A binder for the nascent polypeptide-associated complex protein of Aeropyrum pernix faces a problem of fit. The site spreads methionines and branched hydrophobic side chains across helix, strand and loop, with polar groups among them. The nanobody examined here must cover that uneven, oily surface without burying hydrogen-bonding groups unpartnered. All structures and binding outcomes below are computed, not measured.

Target sequence: MLPVNPRDLEKMMRRLGIKVEQLSADEARIVLGSGETMVFRSPTVIVMRAKGQPPMVYLVGDYTVEKPREETAAEITEEDVALVAEQAGVSMEEARKALEESGGDIAEAILRLKGEE

Starting nanobody: DVQLVESGGGLVQAGGSLRLSCAASGFTFGISLMYWGRQAPGKGREWVSGIFWPGGYKAYASSVKGRFTISRDNAKNTLYLQMNNLKPEDTALYYCAKFIMGVDPNNQLSFAVYWGQGTQVTVSS

The predicted pose of the binder on its target:
């Protein structure tokens, strides 16, 4: 195996018109086609550029995966339905319907059921 | 894990041609930064040609430009060097290499290089 001094390799790349830049970043996020997000904390960012080529970006570091955020109201759980039913004095089916109409907002669902319009 | 195996070297007369192959495994071949280097007996190491982007930003040392052609076949995970109009000064051990950009423990830009064992090319006058 033939070792290569990193400075020699960098000099060769520069002579070929290839620029390499190291950046420090507080965070990097990659939003995937699935809707999940890869979150890198304090990654090293390496950008490689040459004339006529799109830049290439290397992210070096650990990451976590975050699931897509729901933009609508909170998910309606059976616990939510039971709470609404108990507080409003109605059936589970009536409580579920009110929660669906209220976008998962327990307080609003209870108010609707108690006859406040 | 990374393996690079060169082949296609041999003895050839000046003016002749050879095609070197580098069979690669253990990494995603088509997006890797790869090159050919050579070392003649009693002389320093010399890079010869590289492919630095998917889709083929190709570069050549001035001593081989116009005579050598680098290529890759992503379906076969193989890097090639077509060498034409060979000269005695092209006599060397030819090796393929893969390099990766990264950082060292002090967060300084660094490069890791994986090498094959090489294939000997001998050009007689």
């Amino acid at each position: 195996m033939l070792p290569v001094n990193p400075r020699d390799l960098e000099k060769m790349m520069r002579r070929l018109g290839i620029k390499v830049e190291q950046l420090s970043a507080d965070e990097a996020r990659i939003v995937l086609g699935s809707g999940e997000t890869m979150v890198f904390r304090s990654p090293t960012v390496i950008v490689m550029r040459a004339k006529g080529q799109p830049p290439m970006v290397y992210l070096v570091g650990d990451y976590t995966v975050e699931k897509p955020r729901e933009e609508t109201a909170a998910e309606i759980t059976e616990e939510d339905v039971a709470l609404v039913a108990e507080q409003a004095g109605v059936s589970m089916e009536e409580a579920r319907k009110a929660l669906e109409e209220s976008g998962g907002d327990i307080a609003e669902a209870i108010l609707r059921l108690k006859g406040e319009e | 894990d990374v393996q690079l195996v060169e082949s296609g070297g041999g003895l050839v007369q000046a003016g002749g041609s050879l095609r070197l192959s580098c069979a690669a495994s253990g990494f995603t071949f088509g997006i890797s930064l790869m090159y050919w280097g050579r070392q003649a007996p009693g002389k320093g190491r010399e890079w010869v040609s590289g492919i630095f982007w998917p889709g083929g930003y190709k570069a050549y040392a001035s001593s081989v430009k116009g005579r050598f052609t680098i290529s890759r076949d992503n379906a076969k995970n193989t890097l090639y060097l077509q060498m034409n109009n060979l000269k005695p000064e092209d006599t060397a051990l030819y090796y393929c290499a893969k390099f990766i950009m990264g950082v060292d423990p002090n967060n300084q830009l660094s490069f890791a290089v994986y090498w094959g064992q090489g294939t000997q090319v001998t050009v007689s006058s």

Numbering runs sequentially along each chain and follows no antibody scheme. Each candidate makes substitutions in the incumbent, the best binder so far.

## Candidate 1

Our model estimates that Tyr57→Met + Met101→Tyr + Gln108→His diminishes binding. In the starting binder, Tyr57 of CDR2 hydrogen-bonds to the backbone of target Leu16, while Met101 of CDR3 lies against target Val20, Ile46, Met48 and Tyr58. Losing a hydroxyl or introducing a rigid ring could be costly, but no reliable pose emerges to test either idea.

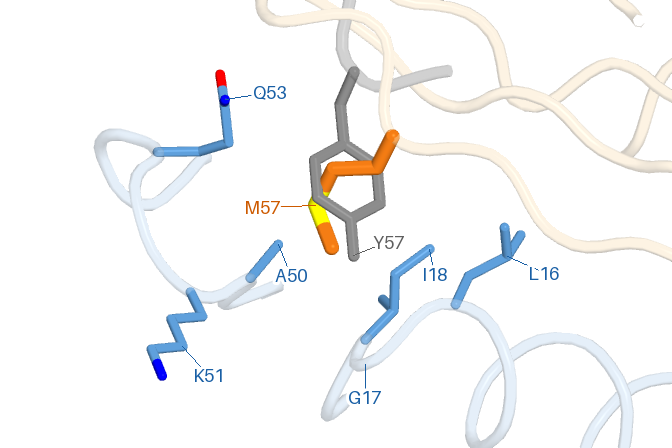
Tyr57→Met beside target Leu16, Ile18, Ala50 and Gln53, with the old side chain gray, the new one orange and target residues blue. The close-ups each come from a single predicted structure, whose polar contacts are dashed; the text follows the consensus of the predictions, so the two can differ.

## Candidate 2

With Phe52→Leu + Phe99→Leu + Gln108→Asp, the predicted interaction is essentially undisturbed in strength. The pose shifts, and Leu52 in CDR2 keeps target Leu16 and Ile18 while adding Ala50 and Gln53. In CDR3, Leu99 retains target Leu9 but loses Met13, and position 108 stays peripheral. Gains may offset losses, and the starting design remains the incumbent.

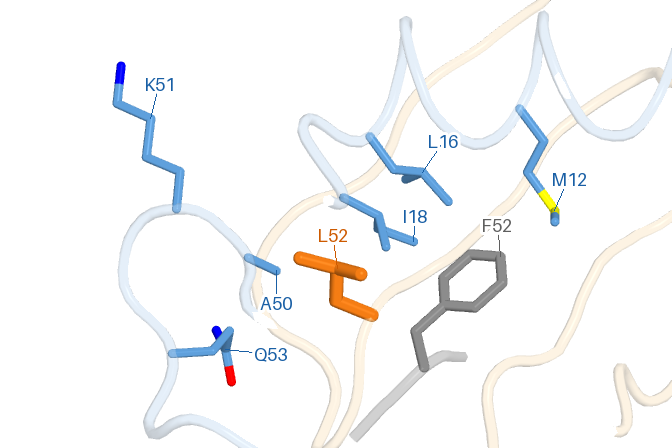
Phe52→Leu among target Leu16, Ile18, Ala50 and Gln53.

## Candidate 3

What Tyr57→Ser + Phe99→Val + Met101→Pro does to predicted binding is strengthen it. Binder Ser57 trades the tyrosine's contacts for hydrogen bonds to target Gln53. Val99 still meets target Leu9, and Pro101 holds target Ile46, Met48 and Tyr58. The pose shifts, carrying Leu33 of CDR1 from target Met48 to Met12, Met13 and Ile18. Smaller side chains may let the binder settle more closely, although their contributions cannot be separated. All three carry forward.

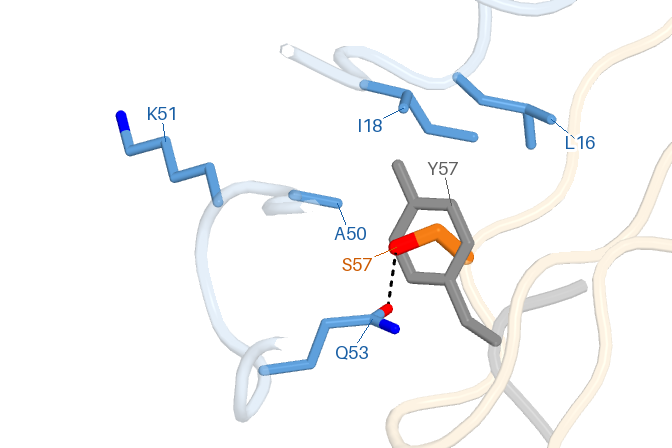
Tyr57→Ser near target Leu16, Ile18 and Gln53.

## Candidate 4

The short version for Phe52→Ile + Ser57→Leu + Gly102→Phe: worse binding is expected. Binder Leu57 loses serine's hydrogen bonds to target Gln53, and Ile52 lacks the ring's reach to target Met48 and Met56. Phe102 in CDR3 only grazes target Ile46, as glycine does. The added hydrocarbon apparently finds too little surface to repay the losses.

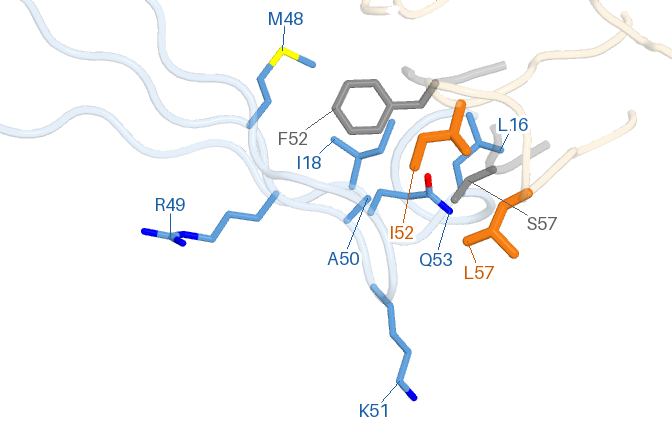
Phe52→Ile + Ser57→Leu with target Leu16, Ile18, Met48 and Gln53.

## Candidate 5

Compared with the incumbent, the binder carrying Pro54→Asp shows a loss of predicted affinity. This CDR2 proline rests on target Gln53 and the target's own Pro54. Aspartate replaces that packing with a hydrogen bond to Gln53, while binder Phe52 loses its backbone bond to the same residue and its contact with target Met48. The new bond seems insufficient compensation in this setting.

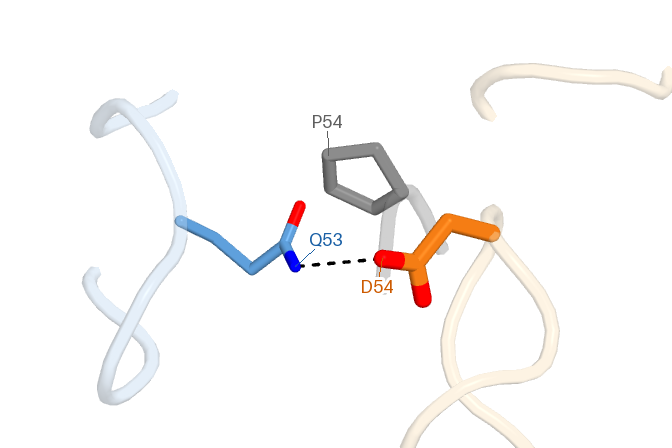
Pro54→Asp beside target Gln53, with the old binder laid onto the new pose.

## Candidate 6

Our model estimates that Asn107→Gly leaves binding about the same. This CDR3 position loses its side-chain hydrogen bond to target Thr44 but keeps its backbone bond to target Gln22. The side-chain bond thus appears dispensable, perhaps because water serves equally well as a partner. The incumbent stays.

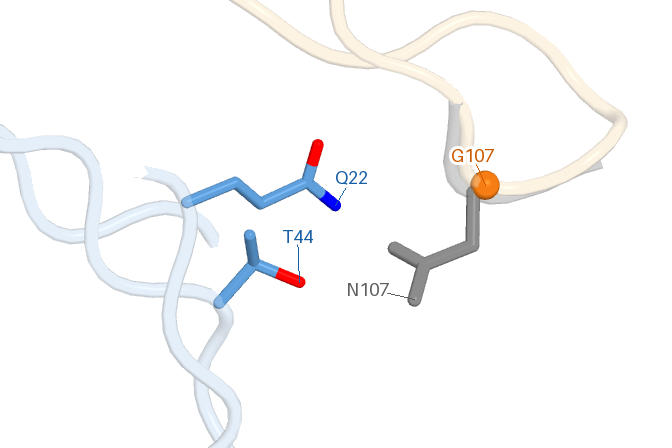
Asn107→Gly next to target Gln22 and Thr44.

## Candidate 7

Due to Phe52→Tyr + Gly55→Tyr + Gly102→Ile, the modelled interaction is undermined. Tyr55 in CDR2 gains packing against target Gln53, Pro54 and Met56, plus a hydrogen bond to that proline's backbone. However, binder Tyr52 loses target Met56 and the backbone bond to Gln53, and framework Trp47 leaves target Asp8 and Arg15. Binder Ile102 scarcely engages. A local gain seems to cost fit elsewhere.

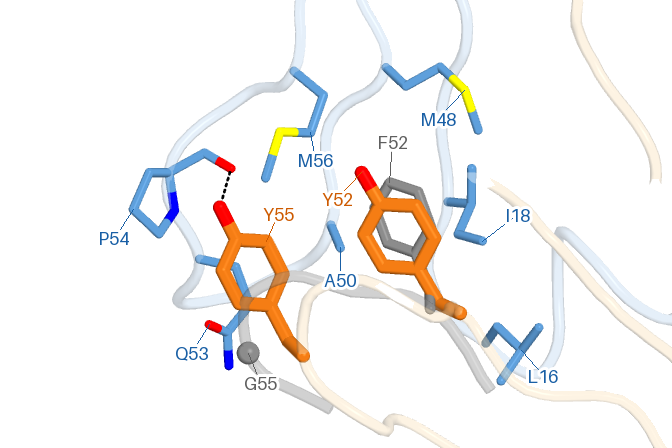
Phe52→Tyr + Gly55→Tyr with target Ile18, Met48, Gln53, Pro54 and Met56.

## Candidate 8

What Gly55→Leu + Pro101→Met + Leu109→Glu does to predicted binding is weaken it greatly. In the incumbent, Leu109 of CDR3 covers target Val20 and Ile46, and binder Pro101 covers the adjoining strand surface. A carboxylate would be expensive to desolvate there, and methionine removes proline's backbone restraint. Both explanations are conjecture, since the model cannot place this candidate with confidence.

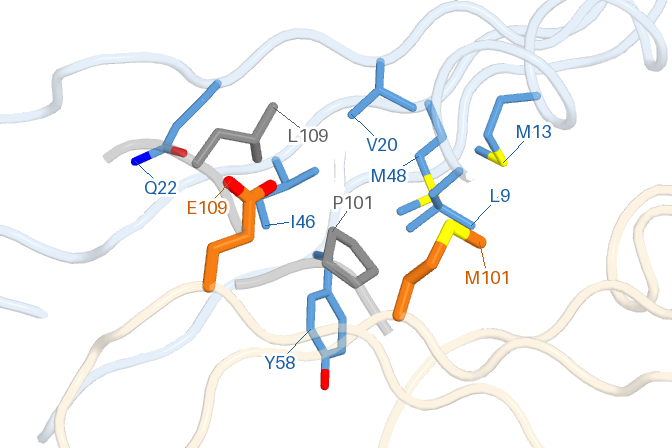
Pro101→Met + Leu109→Glu with target Val20, Gln22, Ile46, Met48 and Tyr58.

## Candidate 9

The short version for Phe52→Ile + Pro54→Asn + Asn107→Gly: better binding is expected. Binder Ile52 meets target Leu16, Ile18 and Gln53, leaving target Met48 to binder Trp53. Asn54 offers target Gln53 a neutral hydrogen-bond partner, while binder Ser57 switches to the backbone of target Leu16. Gly107 preserves the backbone bond to target Gln22. Since Ile52 also appears in an unfavorable candidate and Gly107 alone is neutral, the benefit may lie in this redistribution across CDR2. All three enter the incumbent.

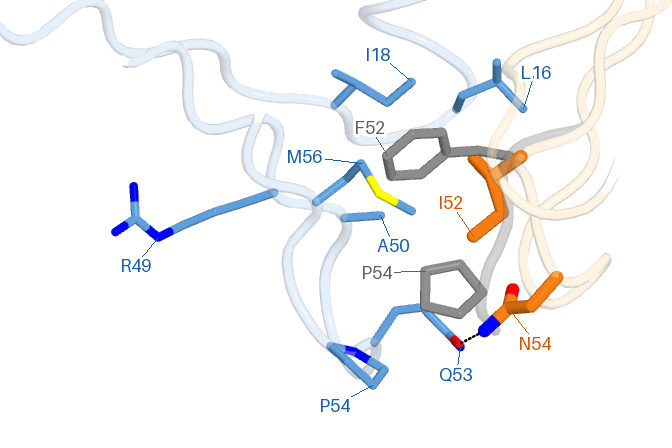
Phe52→Ile + Pro54→Asn near target Leu16, Ile18 and Gln53.

## Candidate 10

Compared with the incumbent, the binder carrying Ile31→Leu + Asn54→Asp + Lys58→Thr shows no clear change in predicted affinity. Leu31 in CDR1 keeps target Met56, Asp54 keeps the hydrogen bond to target Gln53, and Thr58 in CDR2 only brushes the target helix. Aspartate is tolerated here, so charge alone is unlikely to explain its earlier cost. None is retained.

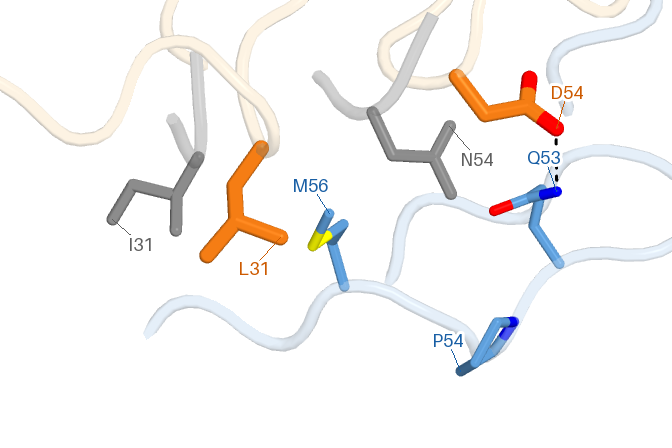
Ile31→Leu + Asn54→Asp with target Gln53, Pro54 and Met56.

## Candidate 11

Our model estimates that Ile31→Leu + Val103→Leu + Ala112→Ser makes little difference to binding. In CDR3, Leu103 keeps target Thr44 and extends to Val60, while position 112 has no persistent partner before or after. The extra reach brings no evident benefit, and the incumbent stands.

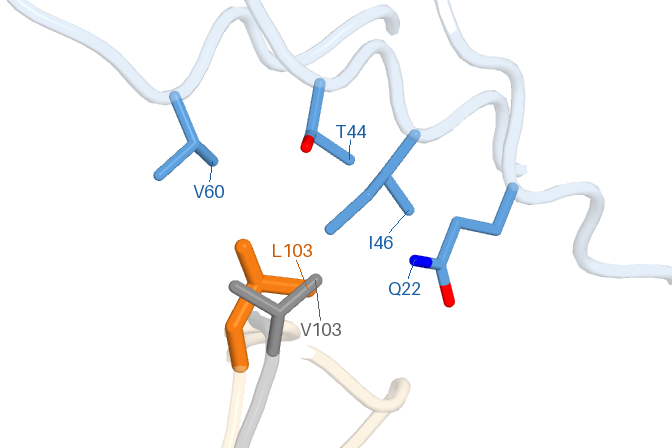
Val103→Leu beside target Thr44 and Val60.

## Candidate 12

Due to Val113→Ser, the predicted interaction is reinforced. At this CDR3 position, valine only skims target Met1, Val4 and Leu9, whereas serine settles against target Pro3. Binder Tyr35 gains target Leu9 as binder Val99 releases it, and binder Trp53 gains target Ile18. Serine shows no hydrogen bond to the target, so its advantage may come from smaller size or easier solvation. The substitution is isolated here, and it carries forward.

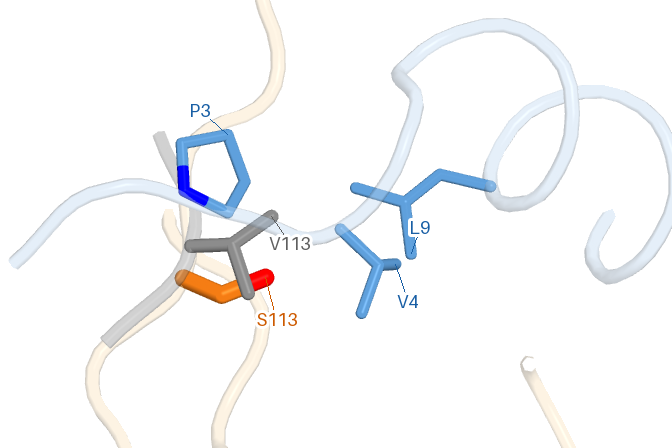
Val113→Ser near target Pro3, Val4 and Leu9.

## Candidate 13

What Leu33→Phe + Pro101→Ile + Ser113→Val does to computed binding is weaken it sharply. Binder Phe33 adds target Met48 to leucine's partners, but Ile101 loses target Tyr58, and Val113 reverses the preceding favorable change. Framework Arg45 loses its hydrogen bond to the backbone of target Leu2, and binder Tyr35 leaves target Val4 and Leu9. The combined bulk may disturb the fit around the target's N-terminus.

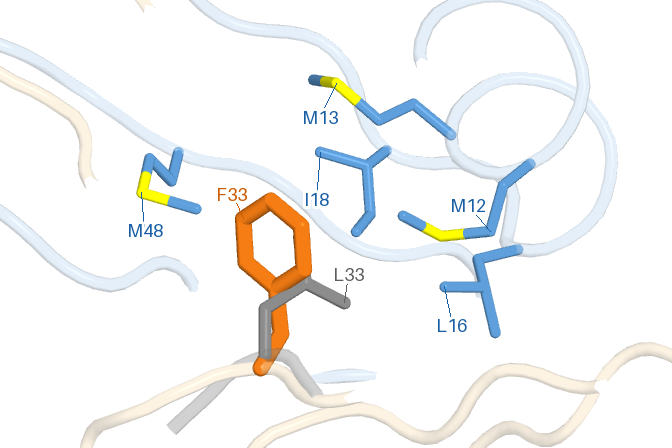
Leu33→Phe among target Met12, Met13, Ile18 and Met48.

## Candidate 14

The short version for Leu33→Ile + Ile52→Ser + Ser57→Asn: worse binding is expected. Binder Ile33 loses target Met12. Ser52 and Asn57 give up target Ile18 and Leu16, respectively, and both hydrogen-bond to target Gln53, which loses its bond to binder Asn54. Polar groups appear to compete for one partner at the expense of hydrophobic coverage.

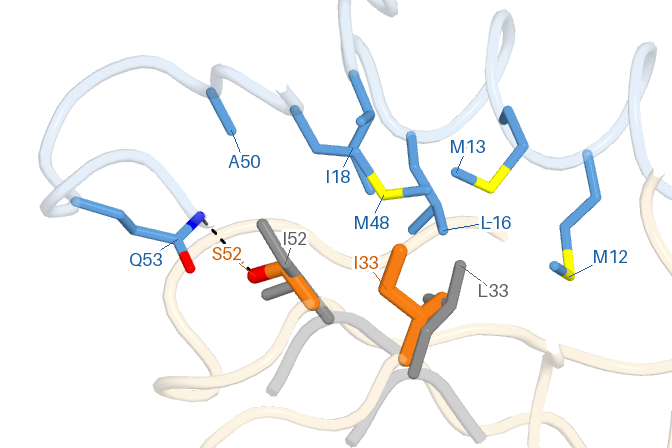
Leu33→Ile + Ile52→Ser with target Met12, Met13, Ile18 and Gln53.

## Candidate 15

Compared with the incumbent, the binder carrying Leu33→Phe + Phe111→Ile + Ser113→Thr shows a large loss of predicted affinity. Binder Phe33 adds target Leu16, while binder Trp53 loses target Ile18 and Met48. In CDR3, Ile111 exchanges target Met13 for Leu9, and Thr113 loses target Pro3. Both Phe33 candidates also put a β-branched residue at binder position 113, so neither feature can take the blame alone.

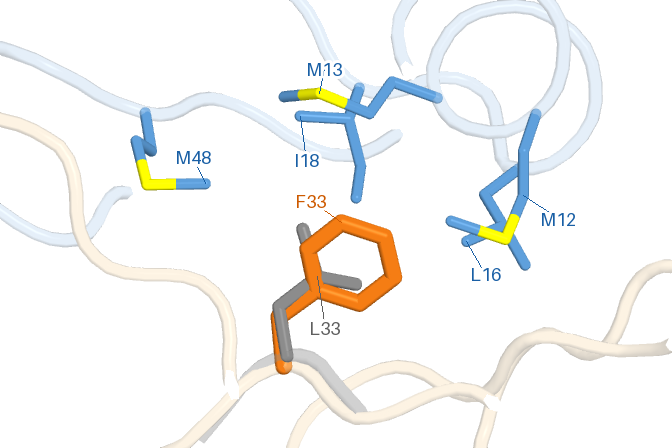
Leu33→Phe beside target Met12, Met13, Leu16 and Ile18.

## Candidate 16

Our model estimates that Ile31→Leu leaves binding essentially unchanged. Either isomer rests against target Met56, whose flexible side chain plausibly accommodates both shapes. The incumbent keeps isoleucine.

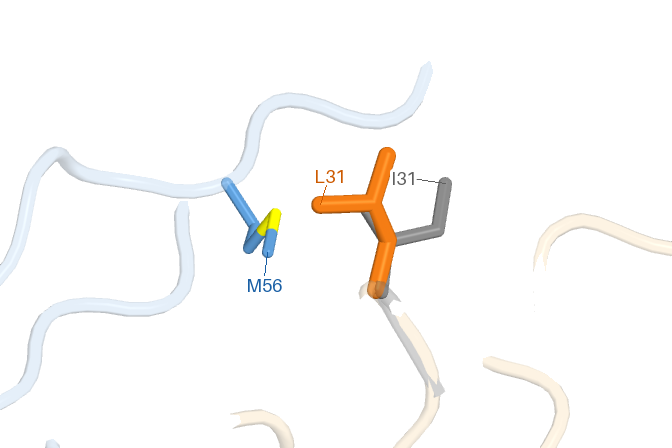
Ile31→Leu next to target Met56.

## What the predictions favor

The best design combines candidates 3, 9 and 12: Phe52→Ile + Pro54→Asn + Tyr57→Ser + Phe99→Val + Met101→Pro + Asn107→Gly + Val113→Ser. Its predicted binding is far better than the starting nanobody's, with moderate confidence in the modelled interface.

Final nanobody: DVQLVESGGGLVQAGGSLRLSCAASGFTFGISLMYWGRQAPGKGREWVSGIIWNGGSKAYASSVKGRFTISRDNAKNTLYLQMNNLKPEDTALYYCAKVIPGVDPNGQLSFASYWGQGTQVTVSS

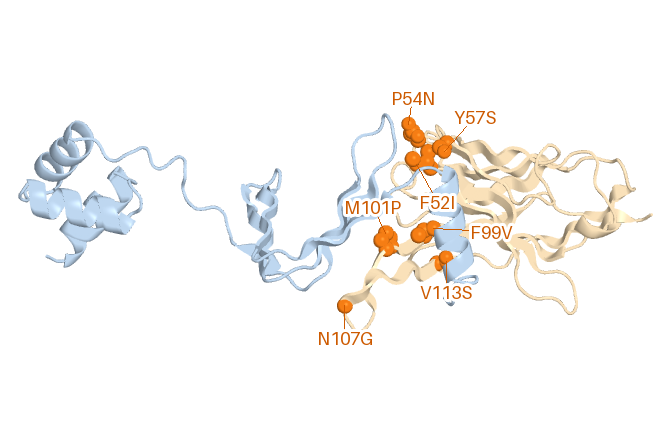
The whole final complex, with the target pale blue, the binder pale orange and side chains that differ from the start as orange spheres.

The predictions favor hydrophobic coverage without excess bulk. Binder Leu33, Ile52 and Trp53 converge on target Ile18, while binder Tyr35, Trp47 and Phe111 line the helix. Across the strands, compact Pro101 and nonpolar Leu109 of the binder share target Ile46. Small residues are favored at binder position 113 and, in combination, at 57, 99 and 101.

The favored polar groups have distinct partners: binder Asn54 pairs with target Gln53, and binder Ser57 and Arg45 with the backbones of target Leu16 and Leu2. Target Gln22 is held by the binder's backbone at 107 and 109, with no side chain needed at 107.

The changes to avoid, judged mostly from combined substitutions, are an aromatic ring at binder position 33, β-branching at 113, charge at 109, a small polar residue at 52, and bulky replacements for the glycines at 55 and 102. In these predictions, a new contact is worth little if it unsettles the packing around it.